# Fitting a helical minibinder to a pentapeptide repeat protein

Let's begin with the surface the binder covered: a patch of loops on a pentapeptide repeat protein from Cyanophyceae, where lysines and an arginine lay among asparagines and exposed hydrophobic side chains.

The target sequence: MNDEQLSIIQKGAIAWNVWRKQNAKDKIDLMKANLKDARLINVDLREAKLIKTDLRKANLFKANLSKANLFRADLREANLLKTNFKGANLFGVDFAKANLLEADFEGANVKGTNFRGAINLRAEQIQVAIFWQEAMYDEPFRKKLGLSK

The minibinder, 67 residues long, laid two helices across that patch.

The starting design: MSPLARFGDAYVATERAAKTKRSKEALDDFSDEYANEVWVAYLNGEDKIIEGVTKKLEKLYAEVKAD

This is the structural model for those sequences.
């Protein structure tokens, strides 16, 4: 985890995005960061290392997390409306009680991802992810996906 | 089966086998060291790197299962 980057993102998405434009070559390392309750609307976290990051209850409305590595990150209760997860690693991520309305999972790795209790998830939204059959879903949603028990 | 899928299967199996605090910490340490390398390798099409990490994980699985 990079302590300078943590300090900057804790100031909010506007300060972070300005810093990102000025430091476009920097690799982002927020592994295991505590970002619980963070206000990260429109944040640019493309390709960021977010392994085991705590994002519970974060507001990530319209955040760009494309190609980010979120391996076993905690996104419970996060606002993920229109969040871009294209090509992200979501292995083992917990989305319980997160709002996933219009979140984009195209090409994302969702093996072992917990979608049980996720809010506003649609079948078409998840069926474009890789390994989508191997994520965890509520039983009624599994039926909508055509998965066996 | 793709190398990424085989890595994922091995990880899930190891996680299920890890019953002790020591075993859970060993798996946590493993992912701290290698989870980024696996993902970067996947994005770059570097299957042999993923396979090499998976072999290391399979060794950890054997140790965790014996624990």
């Amino acid at each position: 985890m990079n302590d300078e980057q943590l300090s900057i993102i804790q100031k909010g998405a506007i300060a972070w995005n300005v810093w990102r434009k000025q430091n476009a070559k920097d690799k982002i390392d927020l592994m295991k960061a505590n970002l619980k309750d963070a206000r990260l609307i429109n944040v640019d976290l493309r390709e960021a290392k977010l392994i085991k990051t705590d994002l519970r209850k974060a507001n990530l409305f319209k955040a760009n997390l494309s190609k980010a590595n979120l391996f076993r990150a905690d996104l419970r209760e996060a606002n993920l409306l229109k969040t871009n997860f294209k090509g992200a690693n979501l292995f083992g991520v917990d989305f319980a009680k997160a709002n996933l309305l219009e979140a984009d999972f195209e090409g994302a790795n969702v093996k072992g991802t917990n979608f049980r209790g996720a809010i506003n998830l649609r079948a078409e939204q998840i069926q474009v992810a890789i390994f989508w059959q191997e994520a965890m879903y509520d039983e009624p949603f599994r039926k909508k996906l055509g998965l066996s028990k | 089966m793709s190398p990424l899928a085989r890595f994922g299967d091995a990880y899930v199996a190891t996680e299920r086998a890890a019953k002790t605090k020591r075993s859970k910490e060993a798996l946590d340490d493993f992912s701290d060291e290698y989870a980024n390398e696996v993902w970067v390798a996947y994005l770059n099409g570097e299957d042999k790197i993923i396979e090499g990490v998976t072999k290391k994980l399979e060794k950890l699985y054997a140790e965790v299962k014996a624990d």

Every structure here was computed, and every outcome was read from a prediction of the interface rather than measured. Each trial made one replacement in the binder and was compared with the best design so far, which I'll call the reference.

## Trial 1: D32E

On the binder's second helix, D32 rested against target M31 and formed salt bridges with target K32 and K52. Lengthened to glutamate, it underperformed in silico. The binder could no longer be placed reliably. Since the charge was preserved, reach probably mattered.

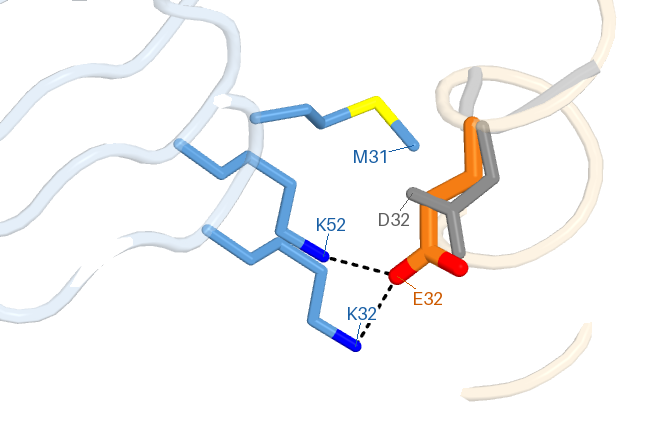
D32E beside target M31, K32 and K52, with the old side chain gray, the new one orange and target residues blue. Dashes in these pictures mark polar contacts in a single prediction; the text follows the consensus of the predictions, so the two can differ.

## Trial 2: D32V

Valine took the place of that same lysine-paired aspartate. Computed binding went down, and no dependable pose emerged. Valine cannot form salt bridges, a likely handicap here.

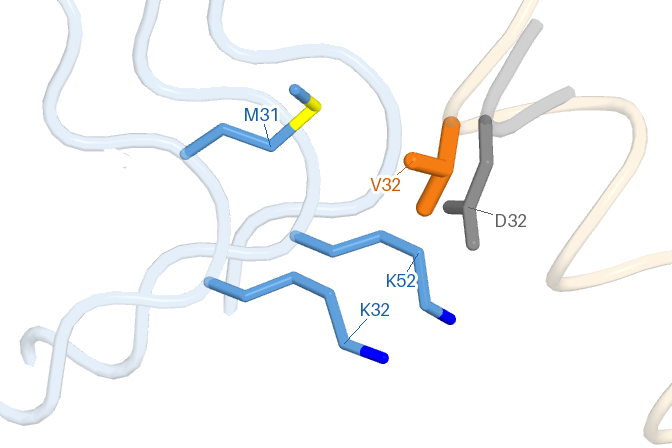
D32V with target M31, K32 and K52.

## Trial 3: E15R

Over on the first helix, E15R reversed a charge that had paired with target R72. The design underperformed badly in silico. Its placement was uncertain, but repulsion between the arginines was a plausible cause.

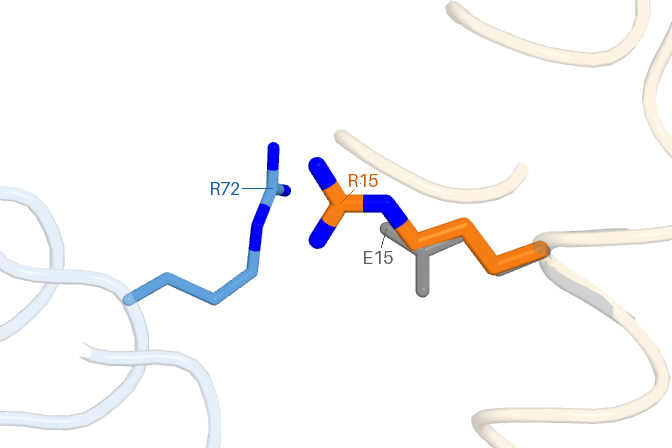
E15R with target R72.

## Trial 4: N36S

Binder N36 lay against target K49 and I51. Shortening it to serine sent computed binding down and left the pose in doubt. Serine, though still polar, may have been too short to reach the surface.

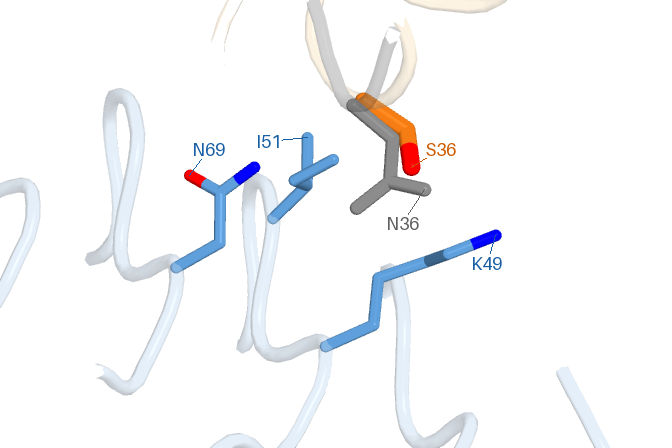
N36S with target K49, I51 and N69.

## Trial 5: D32K

Lysine replaced the binder aspartate that bridged target K32 and K52. This underperformed in silico, with no trustworthy pose. Presumably an attraction had become a repulsion.

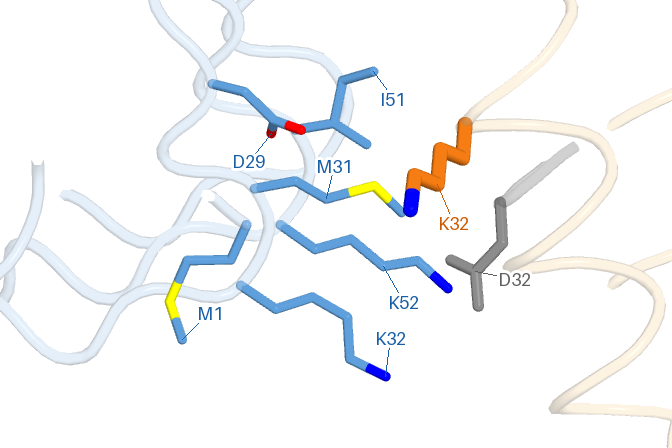
D32K among target residues including M31, K32, I51 and K52.

## Trial 6: A35L

Binder A35 touched the ring of target F71, and leucine put more hydrocarbon there. Computed binding dropped steeply. Without a reliable complex, I could only suspect that leucine's forked end fitted the space poorly.

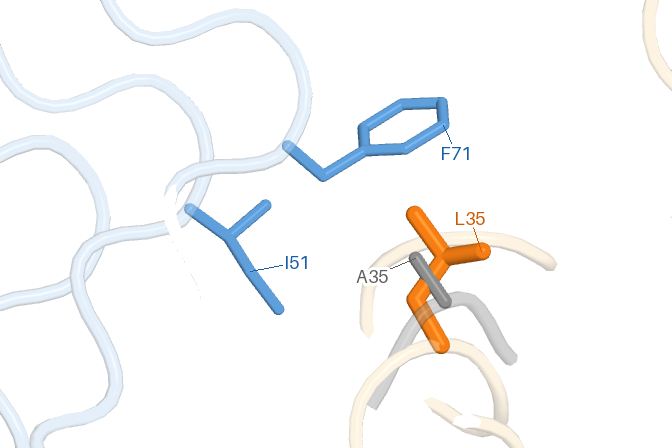
A35L with target I51 and F71.

## Trial 7: Y42K

Binder Y42 only grazed target I130. With lysine in its place, the design underperformed by a wide margin in silico. There was no settled pose to inspect, though added positive charge may have been unwelcome near so many target lysines.

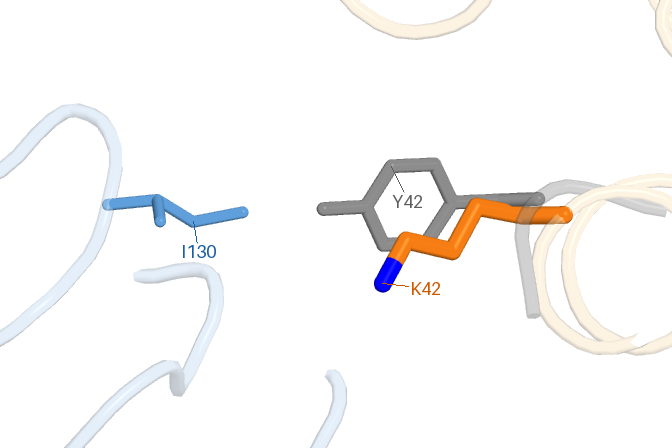
Y42K with target I130.

## Trial 8: L4I

Near the binder's N-terminus, L4 leaned on target F131. Exchanging it for its isomer, isoleucine, lowered computed binding and made the placement unreliable. Isoleucine branches closer to the backbone, which perhaps suited the helix or the ring less well.

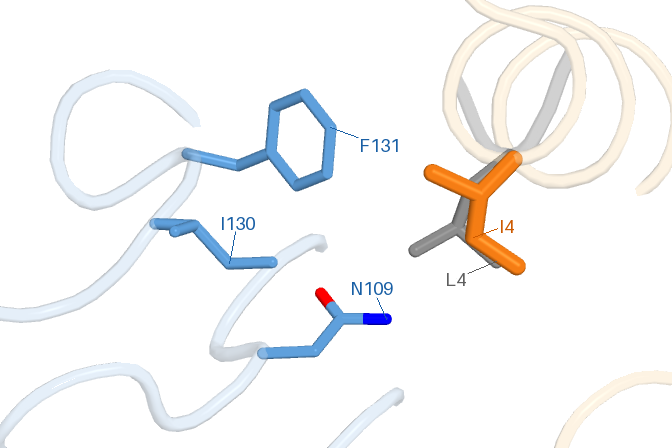
L4I with target N109, I130 and F131.

## Trial 9: A5L

Next door, binder A5 also touched target F131. Leucine here left computed binding about level. It kept that contact and reached target K111 too, apparently for no net benefit. The starting design remained the reference.

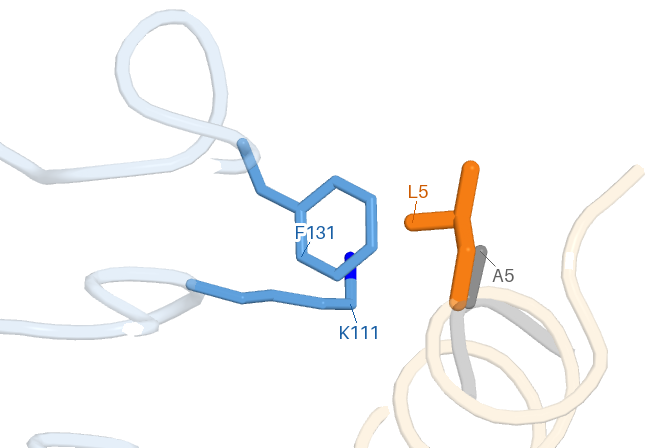
A5L with target K111 and F131.

## Trial 10: N36Q

This replacement added a methylene to the binder amide lying against target K49 and I51. The design outperformed the reference in silico. Q36 stayed against target K49, left I51 and formed a hydrogen bond with target N69, so the extra length probably brought the amide within reach of a partner. N36Q was carried forward.

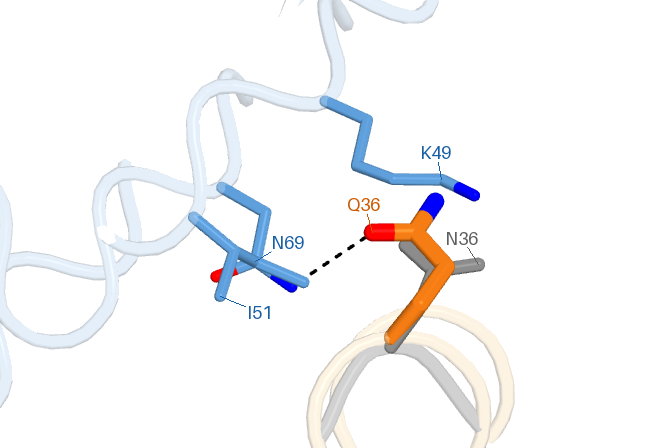
N36Q with target K49, I51 and N69.

## Trial 11: A35M

With binder Q36 in place, methionine replaced the alanine facing target F71. Computed binding went up sharply. M35 nestled against target I51 and F71 and made a backbone hydrogen bond with target N69. Elsewhere, binder V12 met target F91 and binder L43 met target K67, while binder Y11 lost contact with target R72.

Why methionine and not leucine? A flexible, unbranched chain could plausibly settle where a forked one could not, although leucine had been tried alongside binder N36, so the comparison was imperfect. The reference now carried N36Q and A35M.

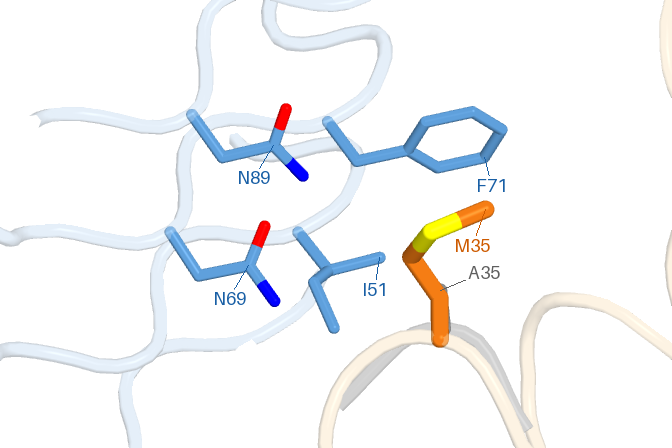
A35M with target I51, N69, F71 and N89.

## Trial 12: A5W

Tryptophan replaced the small binder alanine beside target F131, and the design underperformed in silico. W5 touched target F131 and E134, hydrogen bonding to the latter. Meanwhile, binder D9 lost its salt bridge with target K111, though it also escaped the like charge of target E134. Accommodating the large ring may have cost more than it returned.

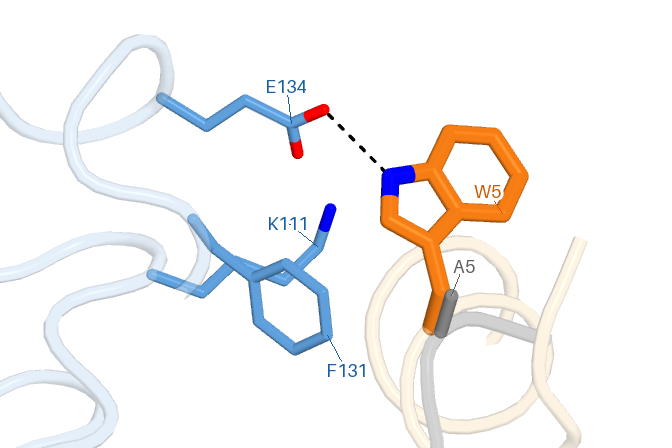
A5W with target K111, F131 and E134.

## Trial 13: D28I

In this reference, binder D28 formed salt bridges with target K52 and R72, plus a backbone hydrogen bond with that lysine. With isoleucine there, computed binding went down. I28 merely brushed target K52. Binder E15 regained its earlier pairing with target R72, but that seemingly did not make up for the missing aspartate.

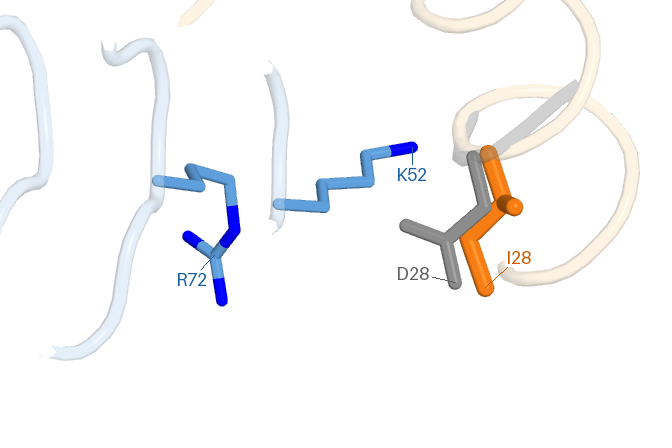
D28I with target K52 and R72.

## Trial 14: A5V

Valine was a modest enlargement of binder A5, which sat against target F131. Computed binding fell a long way. V5 still touched the same ring, so the contacts did not explain the result. One possibility was the poor helix propensity of a beta-branched residue.

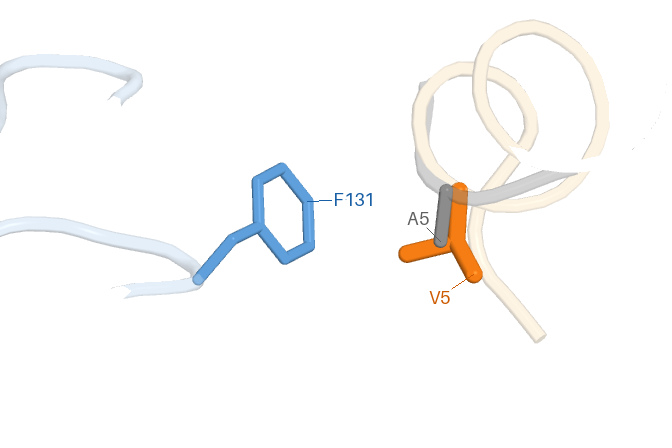
A5V with target F131.

## Trial 15: Q36I

Binder Q36 lay against target K49 and hydrogen bonded to target N69. Its replacement by isoleucine underperformed severely in silico, leaving no convincing pose. Isoleucine's side chain cannot hydrogen bond, which was probably part of the cost.

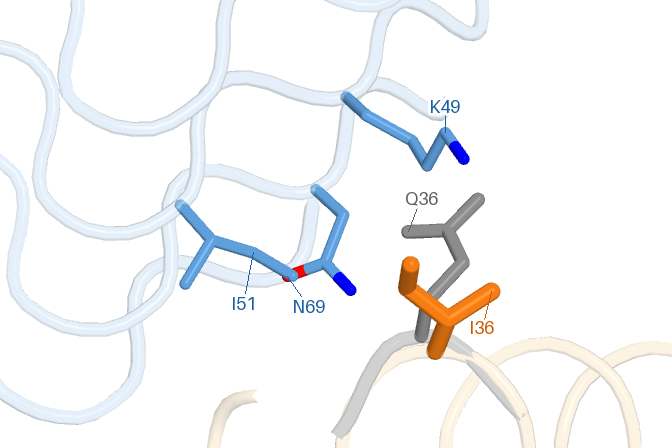
Q36I with target K49, I51 and N69.

## Trial 16: Q36F

Phenylalanine replaced the same binder glutamine beside target K49 and N69. Computed binding plunged, and the binder's position was again unresolved. Hydrophobic bulk, whether aliphatic or aromatic, seemed no substitute for a well-placed amide.

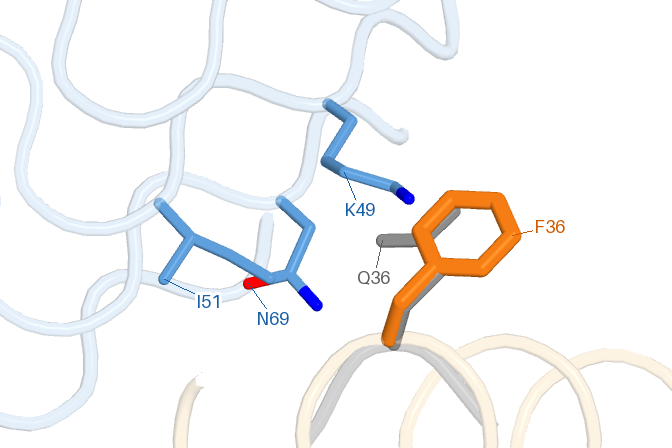
Q36F with target K49, I51 and N69.

## Trial 17: Y42N

Binder Y42, which by now rested on target I130, became asparagine. Computed binding was essentially unchanged, and the reference kept its tyrosine. N42 made no persistent contact with the target. The ring therefore looked dispensable, suggesting that Y42K, in the earlier background, had suffered from the lysine itself.

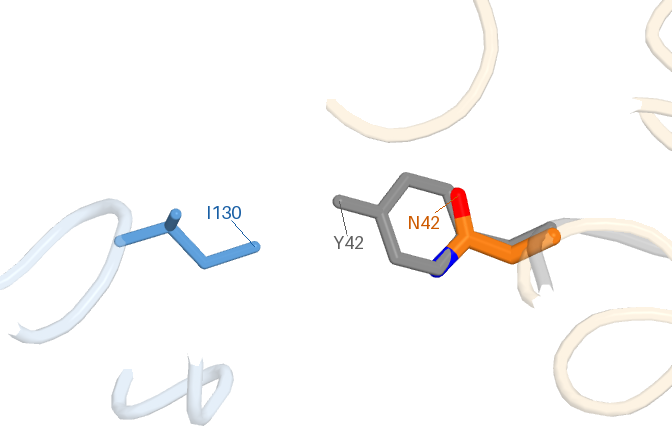
Y42N with target I130.

## Trial 18: A5F

Phenylalanine went in where binder A5 met target F131. The design underperformed in silico, even though F5 touched both target F131 and E134. The contacts offered no clear cause; as with tryptophan, a rigid ring may have been awkward to accommodate.

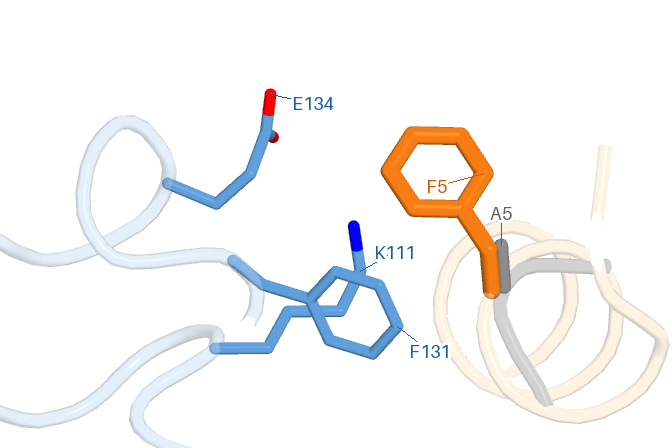
A5F with target K111, F131 and E134.

## What this target wanted from a binder

The best design overall came from trial 11. It carried N36Q and A35M, and it far outperformed the start in silico, with a confidently predicted interface.

The final sequence: MSPLARFGDAYVATERAAKTKRSKEALDDFSDEYMQEVWVAYLNGEDKIIEGVTKKLEKLYAEVKAD

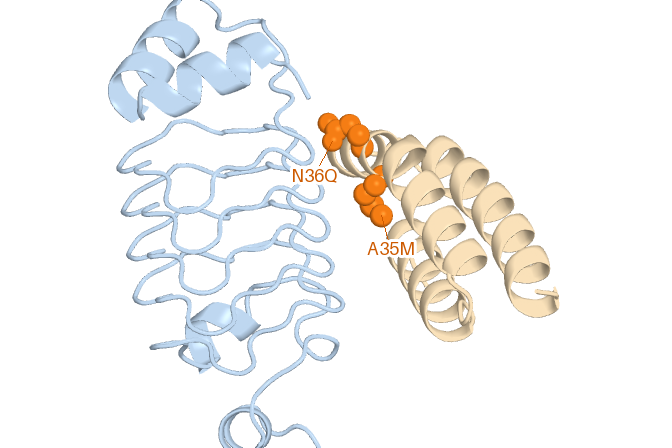
The whole final complex, with the target pale blue, the binder pale orange and the side chains changed by A35M and N36Q as orange spheres.

So what should you take away? At the centre, the predictions favored a long, flexible hydrophobic side chain at binder position 35, with methionine covering target I51 and F71. At binder position 36 they favored an amide long enough to reach target N69. Leucine at 35 lowered computed binding, as did serine, isoleucine or phenylalanine at 36.

Opposite target K32, K52 and R72, they favored aspartates at binder positions 28 and 32, and at 32 even glutamate fell short. Against target F131, they favored keeping binder L4 and A5. Leucine was tolerated at 5, but aromatic rings there, and beta-branching at either position, were disfavored.

Binder D9, Y11, V12, S31, W39 and L43 also contributed contacts to the modelled interface, but they were never varied, so their preferences remained open. Binder positions 15 and 42 gave a different warning: a residue could look peripheral in the final complex and yet have been costly to make positive in the starting design. For this target, the predictions favored avoiding new positive charge, and choosing side chains for reach and shape over bulk alone.